Biochemist: The target is a bacterial glutamine amidotransferase: MLGICYGCQLLNVWRGGSLYQHLPDLEHVQLRHQRRQREESVPRHFVRIEPHSKLAQILGMEQTEVVSAHHQAIREPGKNLKVVACSPDSVVEAVEDPSLPFFIGVQWHPERDPDAPATRALFRAFVRACLEE

The starting antibody Fv, with heavy (HC) and light (LC) chains each numbered sequentially, is: VH: EVQLLESGGGLVQPGGSLRLSCAASGLTFDNYGMTWVRQAPGKGLEWVSGISGYGDYAYYADSVKGRFTISRDNSKNTLYLQMNSLRAEDTAVYYCAKDFFSITPIAYWGQGTLVTVSS VL: DIQMTQSPSSLSASVGDRVTITCRSSQGLSFFFAWYQQKPEKAPQSLIYAASILQSGVPSRFSGSGSGTDFTLTISNLQPEDFATYYCQQASSSTVTFGGGTKVEIK

Structural biologist: Every structure and outcome here comes from computational prediction, not from measurement.

Biochemist: Is complex formation favoured by HC G53W with LC S30L, I53T and S92L? LC S30 touches target F46 and Q63, LC I53 touches target Q30 and L31, and LC S92's backbone hydrogen-bonds to target R48.

Structural biologist: Strongly disfavoured, in the prediction. No reliable pose emerges, so contacts cannot identify the cause.

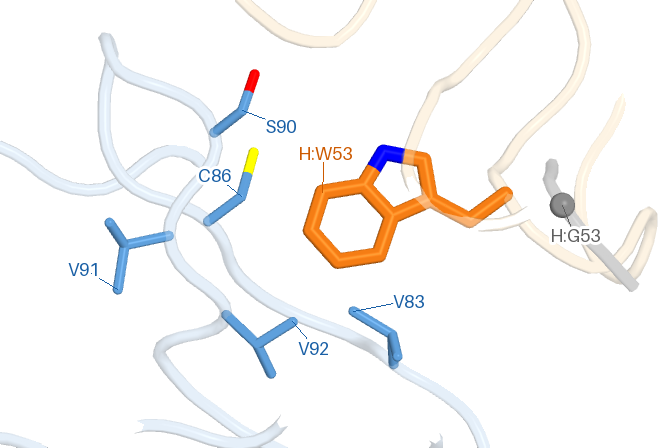
HC G53W near target V83, C86 and V92, with the old residue gray, the new orange and the target blue. In every panel, a dashed line is a polar contact in that particular model; only those that persist from model to model count as bonds in the text.

Biochemist: Would LC G28L and S30R help or hurt? Only the serine has steady partners, target F46 and Q63.

Structural biologist: Hurt, the model suggests. The pose is uncertain, but arginine may be too long to reproduce serine's hydrogen bond to target Q63.

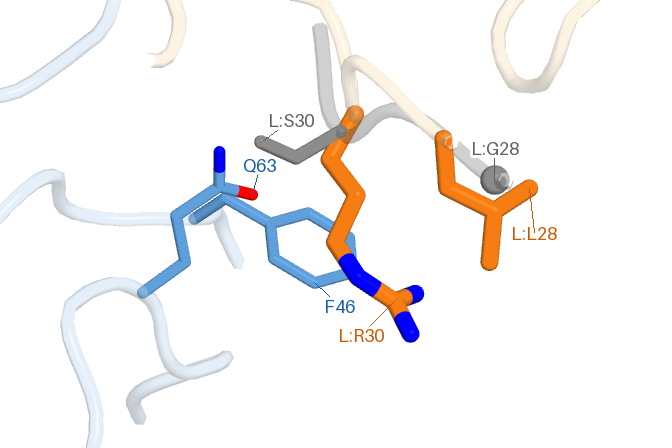
LC S30R and G28L with target F46 and Q63.

Biochemist: Verdict on HC N31Y, I103V and T104I with LC S94L? HC N31 grazes target R75 and E76, and LC S94 rests on target P51.

Structural biologist: Predicted to be detrimental. Without a dependable pose, the reason stays open.

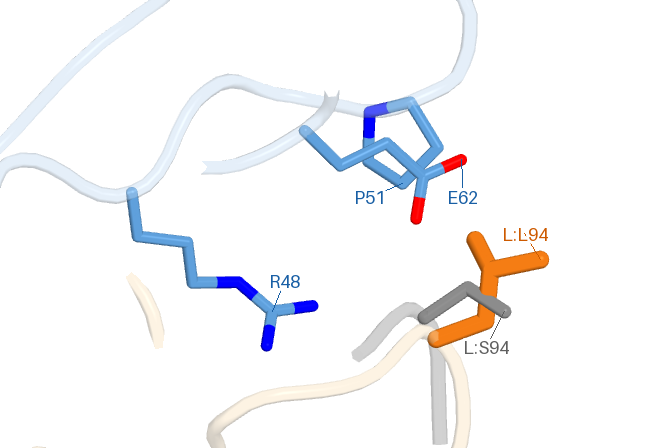
LC S94L with target R48, P51 and E62.

Biochemist: What are HC F101M and LC S92L likely to do to binding? The phenylalanine brushes target R48 and E50; the serine's backbone bonds to that arginine.

Structural biologist: Likely nothing, as modelled. Both new residues pack against target R48 and bond to it through the backbone, but LC A91 and S93 lose their bonds to it. Gains and losses may cancel, and the starting design remains our template.

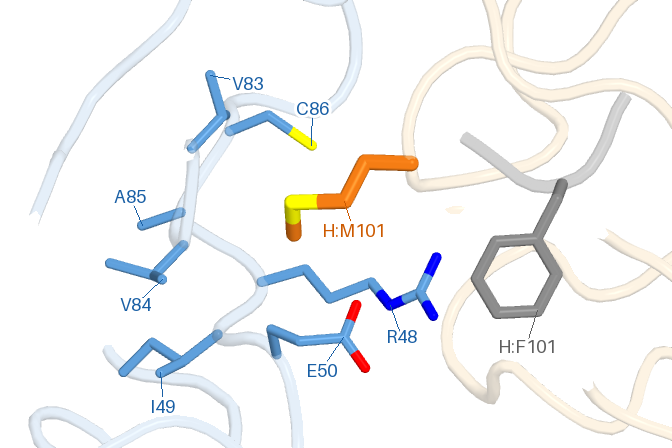
HC F101M with target R48, E50 and C86.

Biochemist: Do LC F32W and S94R favour the complex? The phenylalanine nestles among target F46, V47, R48, C86, S87 and P88; the serine meets target P51.

Structural biologist: They are predicted to disfavour it, leaving the pose unresolved. Tryptophan might overfill that site, though the arginine could equally be responsible.

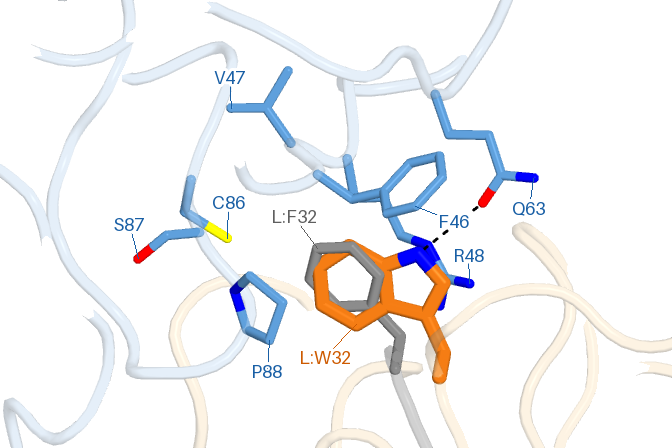
LC F32W with target F46, R48 and P88.

Biochemist: Would HC Y57Q and Y59H with LC A50F and S92W help or hurt? Both tyrosines contact target E50 and H52, the alanine target P88, and the serine target R48.

Structural biologist: Hurt badly, by the prediction. There is no trustworthy pose, so lost tyrosine packing is only a guess.

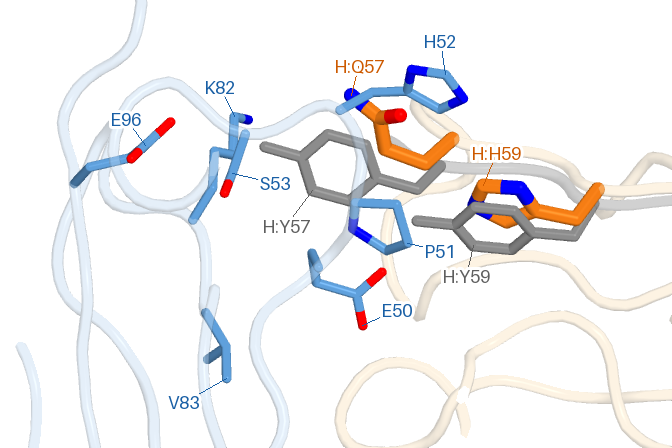
HC Y57Q and Y59H, overlaid on the template's pose, with target E50, P51 and H52.

Biochemist: Verdict on HC G55L and D99L? The glycine has no steady partner, and the aspartate skims target S90.

Structural biologist: Highly beneficial in the model, so this becomes the template. The pose shifts and HC L55 packs against target P98. HC Y54 leaves target P77 and gains target E50, H52 and S53, while HC D56 loses its salt bridge to target K82. Nonpolar packing on the proline may favour this seating, but HC L99, despite lacking steady contact, could contribute by reshaping its loop.

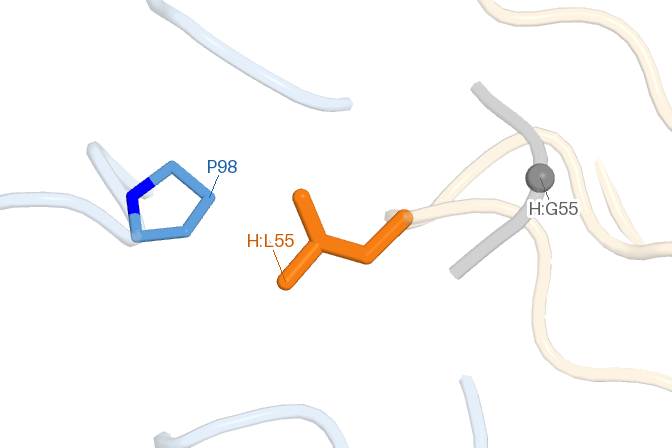
HC G55L with target P98.

Biochemist: What should HC N31D, Y54F and Y57F with LC S92R do to binding? In order, the old residues touch target P77, a broad patch including E96, H52 and R48.

Structural biologist: They are expected to diminish it. HC F54 keeps its packing but loses the hydrogen bond to target E96, and HC D31 loses steady contact. HC F57 stays on target H52, while LC R92 adds a bond to target Q63. The hydroxyl of HC Y54 may matter, though it is not tested alone.

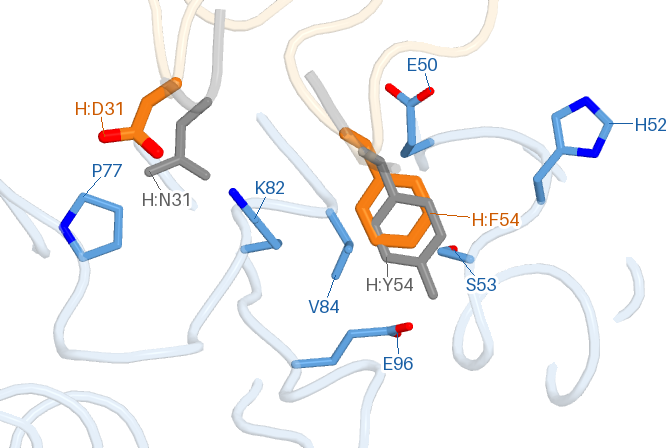
HC Y54F and N31D with target P77, K82 and E96.

Biochemist: Is the complex favoured by HC I103E with LC S30L, A50F and S93Y? HC I103 and LC S93 contact target R48, LC S30 target F46 and Q63, and LC A50 target P88.

Structural biologist: Disfavoured, computationally. HC E103 forms a salt bridge with target R48 but sits near the like-charged target E50. LC Y93 and F50 add contacts, yet LC L30 gives up serine's bond and LC F32 loses some packing. Repulsion and those losses may outweigh the gains.

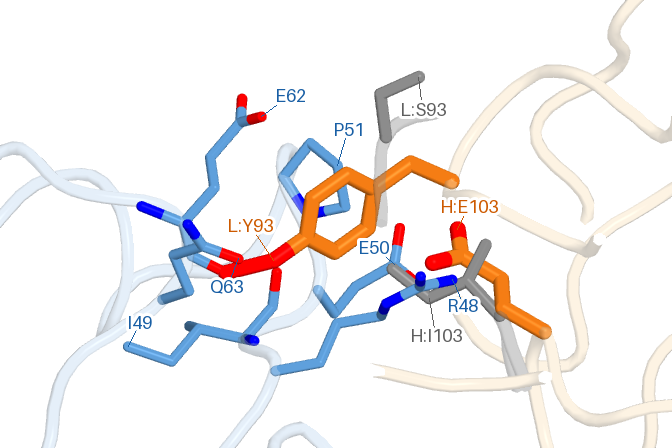
LC S93Y and HC I103E with target R48, E50 and E62.

Biochemist: Would HC Y54R, F100L and T104F with LC I53R help or hurt? The tyrosine covers a patch including target K82, V84 and E96; the others touch target S90, C86 and Q30, respectively.

Structural biologist: Hurt greatly, the model says, with no credible pose. Arginine may be a poor substitute for a flat ring beside a lysine, but any of the four could contribute.

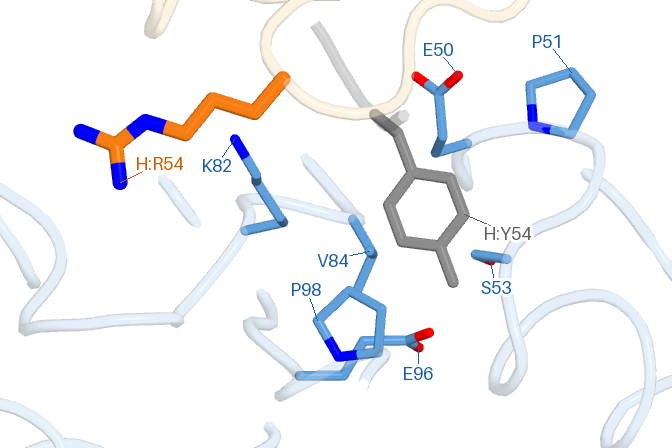
HC Y54R, overlaid on the template's pose, with target K82, V84 and E96.

Biochemist: Verdict on HC F101L and I103M? The phenylalanine lies against target V83, C86, S90 and V92, the isoleucine against target R48.

Structural biologist: Neutral in the prediction, so the template stands. HC L101 covers target V83, A85 and C86, HC F100 picks up target C86 and V92, and HC M103 makes a backbone bond to target R48. Other nonpolar side chains seem able to do this job.

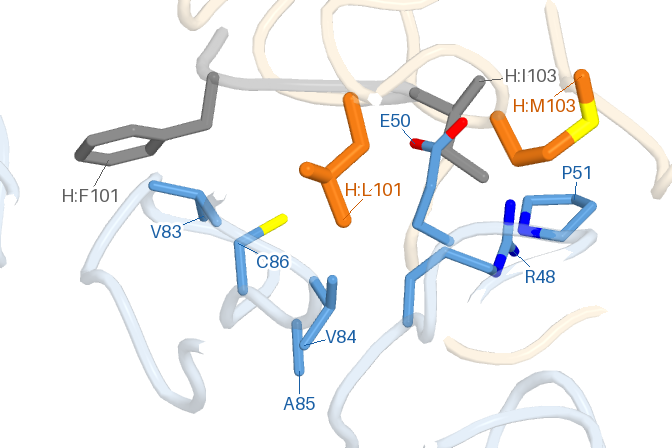
HC F101L and I103M with target R48, V83 and C86.

Biochemist: What are HC G53H and F100E with LC S30N and S93N likely to do? The glycine grazes target K82 and the phenylalanine meets target S90; the serines bond to target Q63 and R48, respectively.

Structural biologist: Likely enhance predicted binding, and this variant becomes the template. HC H53 hydrogen-bonds to the backbone of target V83, while the other three preserve their predecessors' contacts. HC N31 gains a bond to target E76, and LC S92 one to target Q63. Adding bonds while keeping the packing may explain it, though no single change earns the credit.

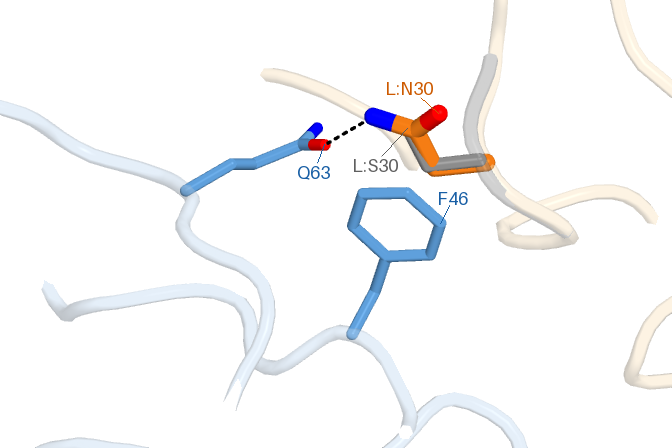
LC S30N with target F46 and Q63.

Biochemist: Do LC L29Y, F32Y, A50K and A91S favour the complex? The leucine skims target Q63, the phenylalanine fills the site between target F46 and P88, and the alanines contact target P88 and R48.

Structural biologist: They disfavour it, as computed. LC Y32 hardly reaches the target, LC S91 loses the backbone bond, and LC N30 lets go of target F46 and Q63. LC K50's new bond to target S90 apparently cannot compensate. The ring's site may lack room for a hydroxyl.

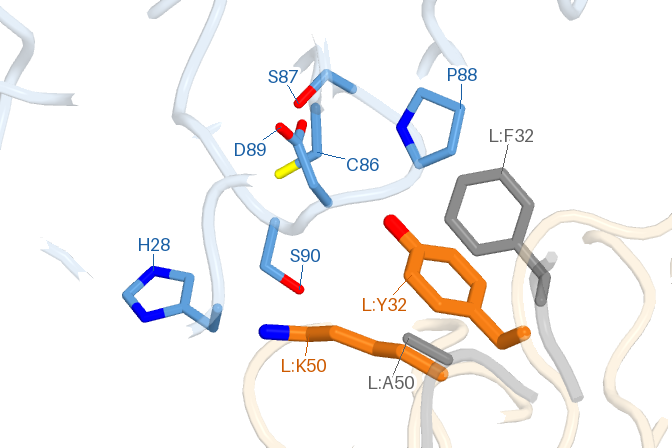
LC F32Y and A50K with target P88, D89 and S90.

Biochemist: Would HC T28R, Y59I and S102N with LC F32L help or hurt? The first three respectively graze target E76, pack against target H52 and bond to target E50; the phenylalanine spans target F46 to P88.

Structural biologist: Hurt, in the model. HC R28 bonds to the backbone of target P77, but HC I59 loses its packing, HC N102 loses the hydrogen bond, and LC L32 retains only target R48. Leucine may cover too little surface, although the other losses could also matter.

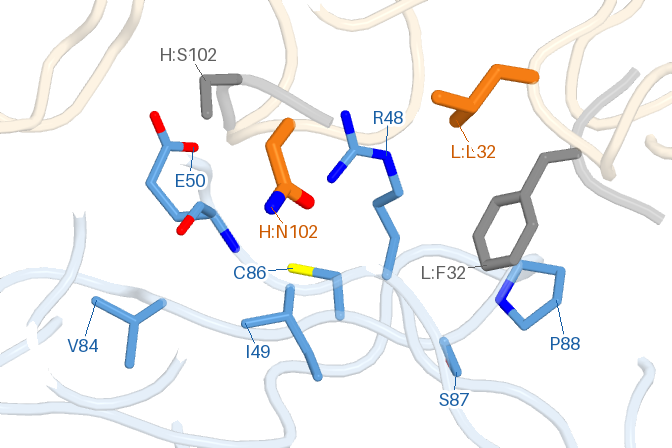
LC F32L and HC S102N with target R48, E50 and P88.

Biochemist: Verdict on HC S52K and LC F32M? The serine hydrogen-bonds to target E50, and the phenylalanine touches target F46, V47, R48, Q63, S87 and P88.

Structural biologist: Detrimental, by prediction. HC K52 makes a salt bridge with target E50, but LC M32 keeps only target R48 and P88, and HC Y59 leaves target H52. A flexible chain probably cannot replace the ring's broad face, though the lysine may share the blame.

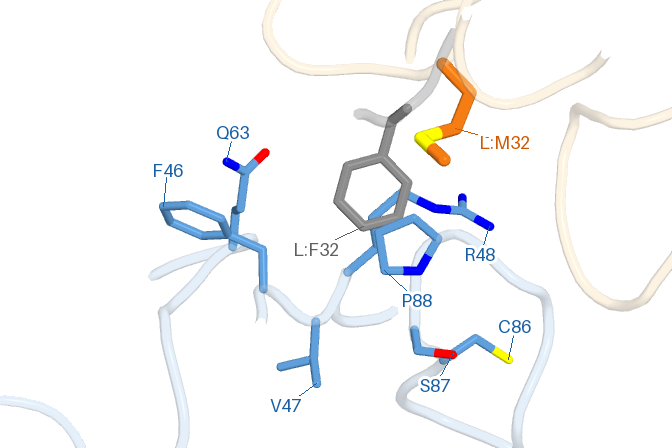
LC F32M with target F46, R48 and P88.

Biochemist: Which design comes out best overall?

Structural biologist: The one carrying HC G53H, G55L, D99L and F100E with LC S30N and S93N. It is predicted to bind far better than the start, with moderate confidence in its interface: VH: EVQLLESGGGLVQPGGSLRLSCAASGLTFDNYGMTWVRQAPGKGLEWVSGISHYLDYAYYADSVKGRFTISRDNSKNTLYLQMNSLRAEDTAVYYCAKLEFSITPIAYWGQGTLVTVSS VL: DIQMTQSPSSLSASVGDRVTITCRSSQGLNFFFAWYQQKPEKAPQSLIYAASILQSGVPSRFSGSGSGTDFTLTISNLQPEDFATYYCQQASNSTVTFGGGTKVEIK

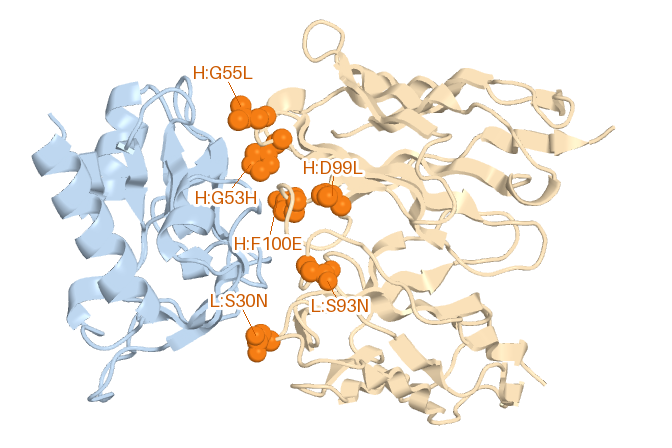
The final complex, with the target pale blue, the binder pale orange and side chains that differ from the start as orange spheres.

Biochemist: So what does this target want from a binder?

Structural biologist: The predictions favour two aromatic anchors: LC F32 between target F46 and P88, and HC Y54 with its hydroxyl on target E96. Nonpolar side chains suit HC 55, against target P98, and HC 101, against target V83 and C86.

Around these, they favour compact polar partners: HC S52 and S102 for target E50, HC H53 for the backbone of target V83, and serine or asparagine at LC 30 for target Q63. The backbone of LC 91 to 93 holds target R48.

Because the changes come in groups, these preferences are inferences. They argue against replacing either anchor, putting negative charge beside target E50, or trading established packing for a new salt bridge.